A binder for this target, a 3'-5' exonuclease from Campylobacter, has to solve two chemical problems at once. Enzymes of this class remove nucleotides from the 3' ends of nucleic acids. The site considered here offers a greasy surface made by Leu13, Phe14, Ile55, Phe99 and Phe140, which rewards nonpolar side chains that can be buried against it. Around and between these residues lie charges of both signs: Glu9, Asp15 and Asp61 on one hand, Lys102, Arg122 and Lys142 on the other. A binder must cover the first group without stranding the second.

Target sequence: MIKIILDTETNGLFDCSVLSFSALILDDLNNVVDVIDRYYYRDENEEENEQALSINGLYDDVIKQKRINAKYPKHFKDDLEILELVKSADLIICHNVAFDVKHLEKAFNVDLSNIDKYCTMRKTQYLYNATIFKNGEPKFPKLSESLEYCGVNANDIKNKLGLDFHNSLFDVYCTLEIYKYLQK

The starting binder is a 69-residue miniprotein that meets the site mainly through two helices, here called helix 1 and helix 2.

Starting binder sequence: MPKRGDRPFTEEEKEEIIEIYFKDLQAEVAKTIREYEESGGEITLEQLKQEIRDAVDIFIGFVHKIEER

Predicted starting complex, target first:
Amino acid sequence: MIKIILDTETNGLFDCSVLSFSALILDDLNNVVDVIDRYYYRDENEEENEQALSINGLYDDVIKQKRINAKYPKHFKDDLEILELVKSADLIICHNVAFDVKHLEKAFNVDLSNIDKYCTMRKTQYLYNATIFKNGEPKFPKLSESLEYCGVNANDIKNKLGLDFHNSLFDVYCTLEIYKYLQK
Amino acid sequence: MPKRGDRPFTEEEKEEIIEIYFKDLQAEVAKTIREYEESGGEITLEQLKQEIRDAVDIFIGFVHKIEER
Repeated sequence: MIKIILDTETNGLFDCSVLSFSALILDDLNNVVDVIDRYYYRDENEEENEQALSINGLYDDVIKQKRINAKYPKHFKDDLEILELVKSADLIICHNVAFDVKHLEKAFNVDLSNIDKYCTMRKTQYLYNATIFKNGEPKFPKLSESLEYCGVNANDIKNKLGLDFHNSLFDVYCTLEIYKYLQK
Repeated sequence: MPKRGDRPFTEEEKEEIIEIYFKDLQAEVAKTIREYEESGGEITLEQLKQEIRDAVDIFIGFVHKIEER
């Protein structure tokens, strides 16, 4: 059984390029057997989404630095190794599955509906009740709130990786800790 | 070394960005509904509802990213 924890950063909400892709590949015992951390330029003639870039910091000069030793395509849609990896998964794990899967499907023009998904946001919604919507439903927990419920200090992850939230590699390691907690 | 966008957002900055993204969500939902209406029955009501749920989840994902910033 191949499980993939993944996270994307994008040039907006809808109909936009993926600018980074990070993944942890897990075996049946939830050991990390591979780590992927790739950066891409937005598609030709696509305008910068200033709001998205102000959040993720993935301006062209930053992407260029991150790609100094890259041996993979410049644009996410052309990185067919990632497409084949995602299609090989028995389970896709994300903190917000709809976000990442929709961007993958759009980028590669594929349907991933037949692959099983695990959404840590949805799985922790009723466990972390810090805020309730007016209709009585708990709010959707952000990554840091779900991590806090699991008793994991985000600073420990930050210090080990030298990274922070809004970095897709950091985010997949946070999602891993939430997933592992939920499997106990 | 600090990079562009590495400081915390002020609450005012968060509100401004969320408002822009909410307008993007409204446009996406309007587009989704129009596609359903123009489909001649090819798009089912359940598919429409799922597309709208996905769009809302995508918006929530960005709100969470803003709140972590």

Structures and outcomes alike are computed here, not measured, so every statement about binding rests on prediction. Each step applies one or two substitutions to the running best, which at first is the starting binder.

## Step 1: P2K

The substitution P2K lies in the binder's N-terminal loop, where Pro2 makes no steady contact with the target. Predicted binding is essentially unchanged, and the starting binder remains the running best. Lys2 comes only lightly against the target's Glu50. The charges are opposite, but so slight a contact probably adds little.

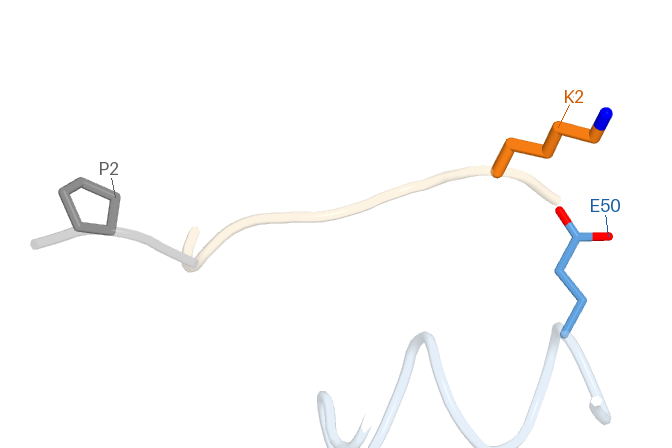
P2K beside the target's Glu50 (blue), with the old side chain in gray, from the old binder laid onto the new pose, and the new one in orange. Here and below, any dashes link polar atoms that lie close in one sampled model; the description keeps to bonds found in a majority of the models.

## Step 2: R4F

R4F acts in the same loop. Arg4 packs against the target's Tyr59 and forms a salt bridge with Asp61. With phenylalanine there, predicted affinity is about the same, and the substitution is not carried forward. Phe4 gives up both contacts and rests on Ser54 instead, while the binder's Tyr21 loses its packing on Ile55. The new nonpolar contact may roughly offset the lost charge pair.

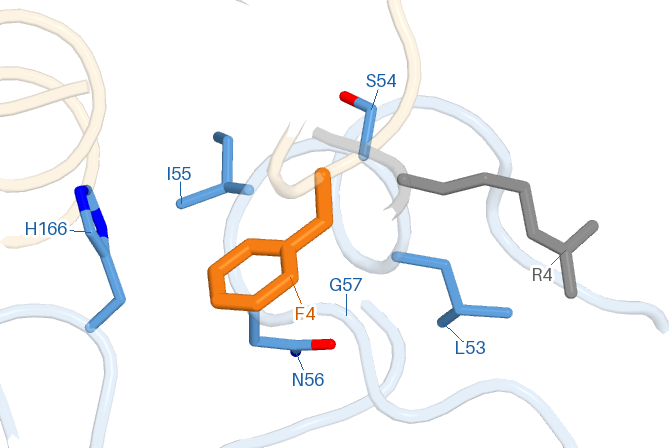
R4F, with the old binder laid onto the new pose, near target residues Leu53, Ser54, Ile55, Asn56, Gly57 and His166.

## Step 3: K3L and I17L

Two substitutions enter together. Lys3, in the N-terminal loop, has no steady target contact; Ile17, on helix 1, packs on Gln51. The pair is expected to enhance affinity, and the design carrying both becomes the running best. Leu3 still touches nothing steadily, whereas Leu17 keeps Gln51 and adds Ile55. Nearby, the binder's Phe62 also gains Ile55, and Tyr21 exchanges its packing there for a hydrogen bond to Asn49. The extra nonpolar contact around Ile55 is a plausible reason, though the two substitutions are not separated.

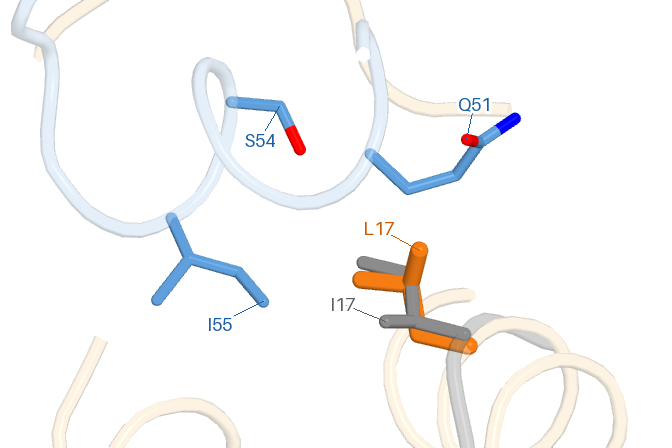
I17L near target residues Gln51, Ser54 and Ile55.

## Step 4: D57I and I58W

Both substitutions sit on helix 2. Asp57 packs on Ala98, forms a salt bridge with Arg122 and makes a hydrogen bond to Asn96 through its backbone. Ile58 is buried among Leu13, Phe14, Phe99 and Lys102. Together the changes leave predicted binding weaker, so the running best stands. Ile57 keeps the backbone bond but trades Ala98 and Arg122 for Phe140. Trp58 retains all its predecessor's contacts, adds Lys106 and bonds to the backbone of Ala98. More contacts do not mean a better result here; perhaps the bulky indole fits this crowded spot poorly.

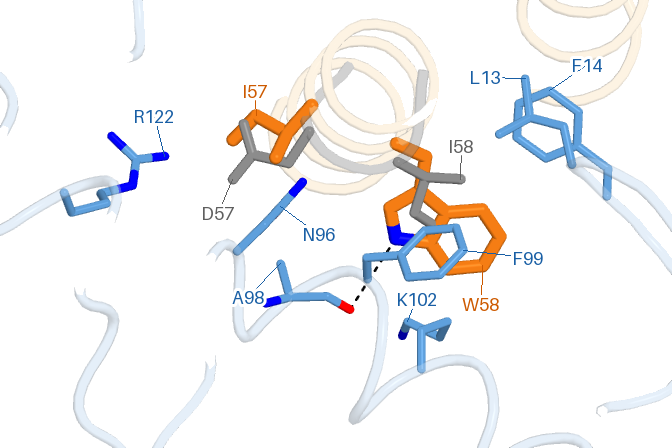
D57I and I58W near target residues Leu13, Phe14, Asn96, Ala98, Phe99, Lys102 and Arg122.

## Step 5: L17Q and I58D

Here a polar side chain replaces a nonpolar one on each helix. Leu17 packs on Gln51 and Ile55, and Ile58 on Leu13, Phe14, Phe99 and Lys102. Predicted binding is much weaker, and neither substitution is kept. The model no longer places the binder at the site with any confidence, so there are no new contacts to interpret. A likely reason is the cost of putting polar groups, one of them charged, against a greasy surface, but the pair cannot be divided.

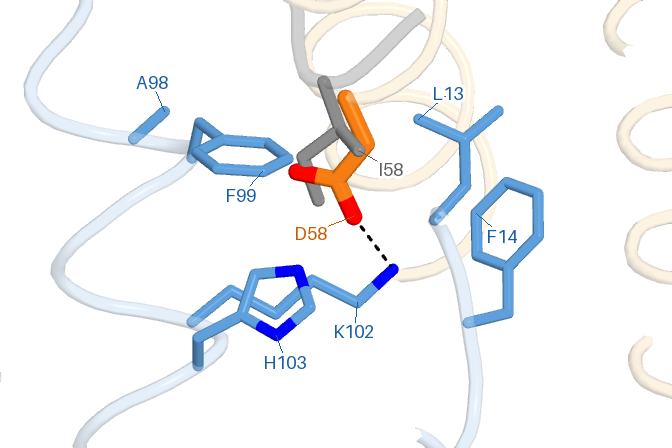
I58D near target residues Leu13, Phe14, Ala98, Phe99, Lys102 and His103.

## Step 6: D57N and F59Y

On helix 2, D57N removes a charge and F59Y adds a hydroxyl group. Asp57 has the contacts described in step 4, and Phe59 packs on Leu13. Predicted affinity barely moves, and the running best is retained. Asn57 keeps its backbone bond to Asn96 and its packing on Ala98 but loses the salt bridge with Arg122; Tyr59 still packs on Leu13. That bridge may contribute little, since its loss goes with no clear change.

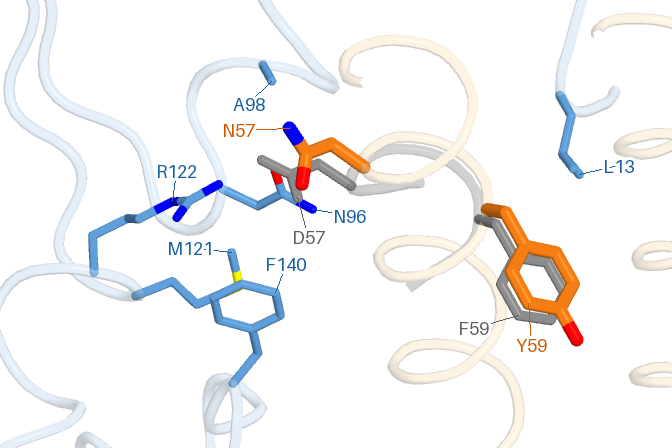
D57N and F59Y near target residues Leu13, Asn96, Ala98, Met121, Arg122 and Phe140.

## Step 7: D6N

D6N neutralizes an N-terminal loop residue that has no steady contact with the target. Predicted binding is unchanged, and the substitution is set aside. Asn6 makes no steady contact either, which fits a position lying outside the interface.

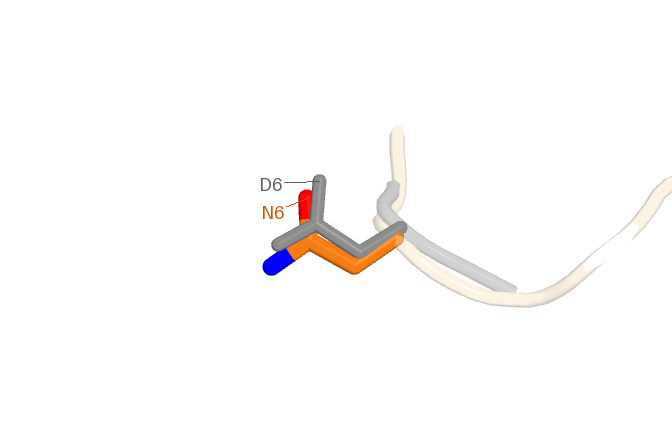
D6N, where no target residue is close enough to be drawn.

## Step 8: R4F and L25A

R4F returns, now in the improved background and joined by L25A on helix 1. Arg4 again holds Tyr59 and Asp61, while Leu25 only grazes Phe14. This combination is expected to reduce affinity, and the running best does not change. Phe4 now finds no steady contact, and Ala25 grazes Phe14 much as leucine does. R4F alone makes little difference in step 2, so the loss of nonpolar bulk at position 25 may matter, but the backgrounds differ and the contacts do not settle it.

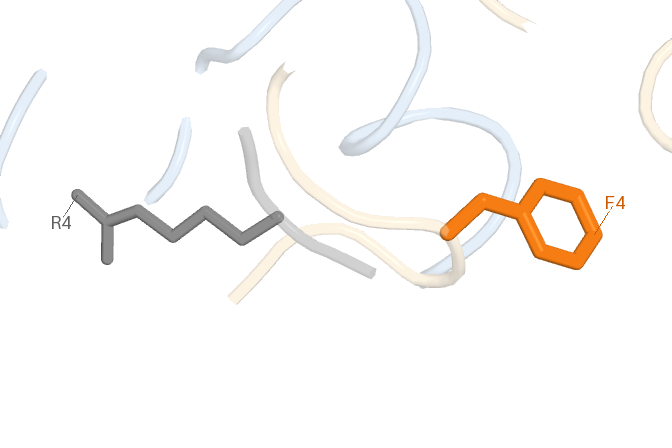
R4F, with the old binder laid onto the new pose, where no target residue is close enough to be drawn.

## Step 9: D57V

This step tests position 57 alone, replacing the aspartate that pairs with Arg122 by a nonpolar valine. Predicted affinity stays about level, and Asp57 remains in the running best. Val57 keeps the backbone bond to Asn96 and the packing on Ala98. The salt bridge disappears, the binder's Asp54 no longer packs on Lys102, and Lys31 comes near the like-charged Lys106. As in step 6, the contacts that survive may be enough at this position.

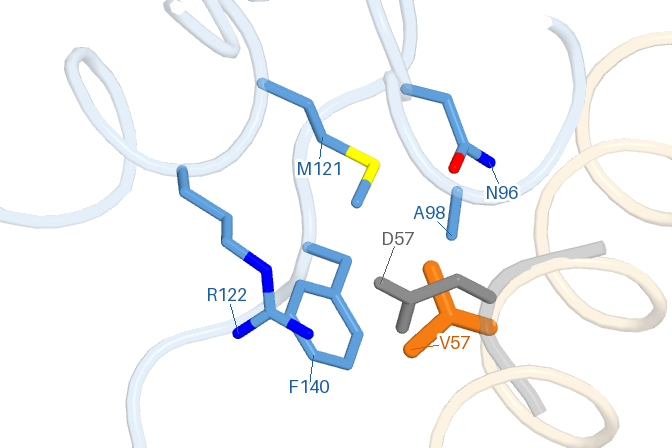
D57V near target residues Asn96, Ala98, Met121, Arg122 and Phe140.

## Step 10: E28M and R69M

Two charged residues become methionine. Glu28, on helix 1, packs on Phe14 but sits close to the like-charged Asp15; Arg69, at the C-terminus, has a side-chain hydrogen bond to the backbone of Ser54. Predicted binding is reduced, and both original residues stay. Met28 still packs on Phe14, while Met69 packs on Ile55 in place of the hydrogen bond, and the binder's Phe9 loses its own hold on Ile55. Losing that polar contact is one possible cause, though the two changes are not isolated.

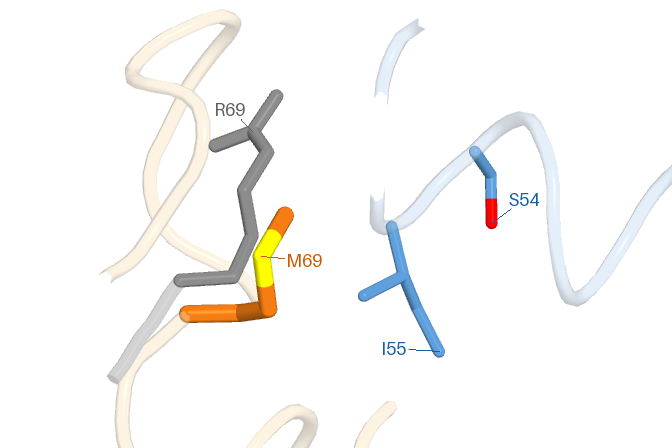
R69M near target residues Ser54 and Ile55.

## Step 11: Y21F and F62L

Tyr21, on helix 1, packs on Leu13 and Gln51 and forms hydrogen bonds to Asn49 and to the backbone of Ala52. Phe62, on helix 2, packs on Gly12, Leu13, Ala52, Ile55 and Phe99. With Y21F and F62L together, predicted binding is stronger, and this design becomes the running best. Phe21 gives up the hydrogen bonds but packs on Leu13, Gln51, Ala52 and Ile55. Leu62 keeps only Leu13 and Ile55, while Ile58 gains Ala98. Closer nonpolar packing by Phe21 may help, but credit cannot be assigned to either substitution.

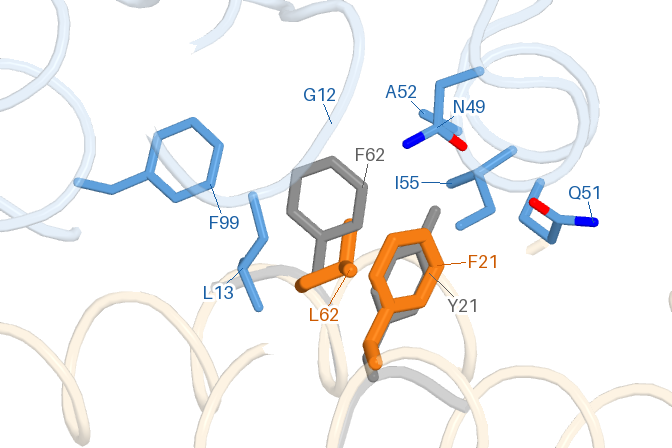
Y21F and F62L near target residues Gly12, Leu13, Asn49, Gln51, Ala52, Ile55 and Phe99.

## Step 12: K65F and E68W

Near the end of helix 2, Lys65 forms a salt bridge with Glu9 and packs on Phe99, and Glu68 packs on Lys142 with a hydrogen bond to Ser144. Replacing both with aromatic residues makes predicted affinity much lower, and the running best keeps its charged pair. Phe65 packs on Ile55, and Trp68 on Leu143, Ser144 and Phe170. Elsewhere Phe59 loses Leu13 and Leu62 loses Ile55. Leaving Glu9 without its positive partner probably costs binding, but the share of each change is unknown.

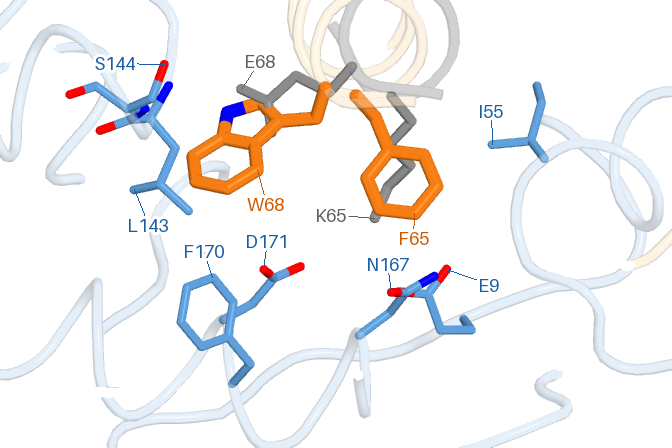
K65F and E68W near target residues Glu9, Ile55, Leu143, Ser144, Asn167, Phe170 and Asp171.

## Step 13: I58Y and R69E

I58Y puts a larger, partly polar ring where Ile58 packs on Leu13, Phe14, Ala98, Phe99 and Lys102. R69E reverses the charge of the residue that bonds to the backbone of Ser54. Predicted binding is much weaker, and both substitutions are dropped. The binder again has no reliable placement, so its contacts cannot be read. Tyrosine's size and hydroxyl may suit the pocket around Ile58 poorly; the charge reversal may also contribute.

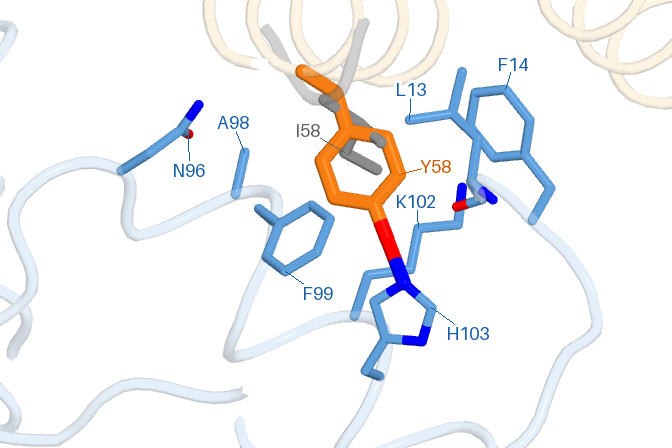
I58Y near target residues Leu13, Phe14, Asn96, Ala98, Phe99, Lys102 and His103.

## Step 14: L62M

A single substitution revisits position 62, where Leu62 packs on Leu13 and Ile55. Predicted affinity is higher, and L62M joins the running best. Met62 keeps Leu13 and exchanges Ile55 for Phe99, while Ile58 loses Ala98. Methionine's longer, flexible nonpolar chain plausibly lets it reach Phe99, which leucine does not.

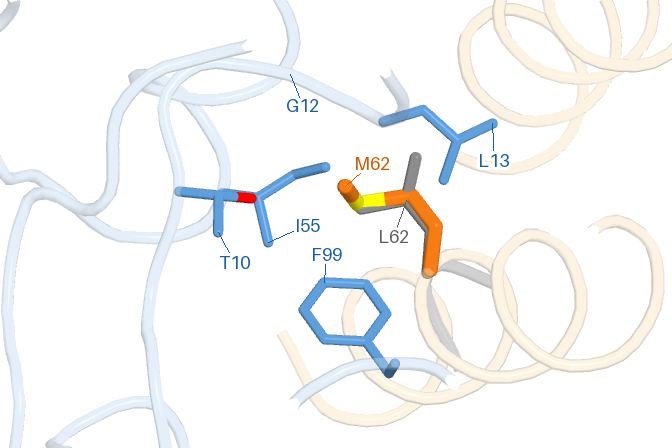
L62M near target residues Thr10, Gly12, Leu13, Ile55 and Phe99.

## Step 15: E28I and H64E

E28I removes the negative charge near Asp15 while Glu28 is packing on Phe14. H64E, on helix 2, replaces a histidine that packs on Phe140 and Lys142 and bonds to the backbone of Phe140. Predicted binding is weaker, so the running best stands. Ile28 still packs on Phe14. Glu64 gains a salt bridge with Lys139 and keeps Lys142, but it loses Phe140 and lies close to the like-charged Glu145. That exchange may be unfavorable, although E28I is not tested separately.

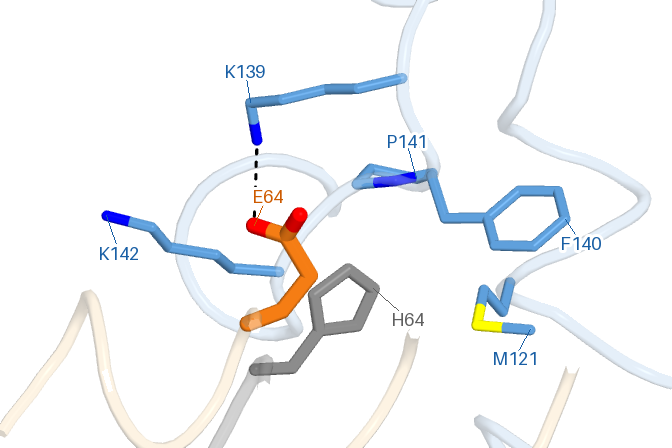
H64E near target residues Met121, Lys139, Phe140, Pro141 and Lys142.

## The final design

The best design overall is the one reached at step 14. It differs from the starting binder by K3L, I17L, Y21F and F62M, and its predicted binding is much stronger than the starting binder's.

Final binder sequence: MPLRGDRPFTEEEKEELIEIFFKDLQAEVAKTIREYEESGGEITLEQLKQEIRDAVDIFIGMVHKIEER

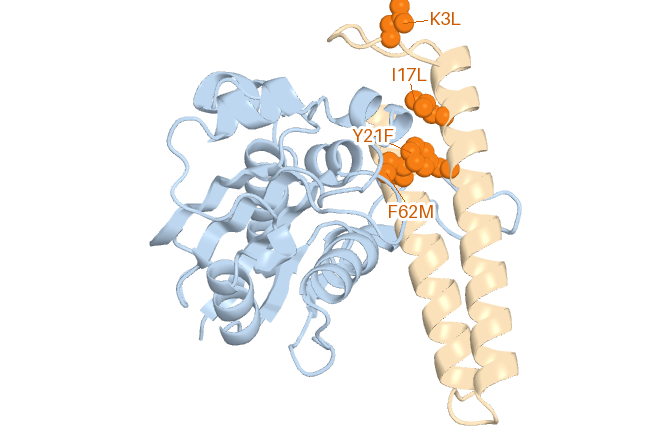
The whole final complex, with the target in pale blue, the binder in pale orange and the side chains that differ from the start as orange spheres.

## What this target wants from a binder

The predictions favor a nonpolar core across both helices. Leu17 and Phe21 cover Gln51 and Ile55, Met62 reaches Leu13 and Phe99, and Ile58 fills the space between Leu13, Phe14, Phe99 and Lys102. Position 58 seems to want a compact nonpolar side chain: tryptophan, aspartate and tyrosine all accompany losses, though always with a second substitution. At position 62, methionine is favored over leucine in a direct comparison.

Around this core, polar residues matched to the target look worth keeping: Lys65 facing Glu9, Glu68 at Ser144, His64 at Phe140 and Arg69 at the C-terminus. Each was changed only in company, so their separate value is uncertain. Glu28 is also best left alone for now, since removing its charge near Asp15 has not brought a gain in either pairing. Position 57 is more forgiving, as its salt bridge with Arg122 appears dispensable, and Arg4 can be replaced alone without clear loss. What the predictions advise against is polarity in the greasy center, oversized rings at position 58, and the exchange of matched charges at the rim for aromatic bulk.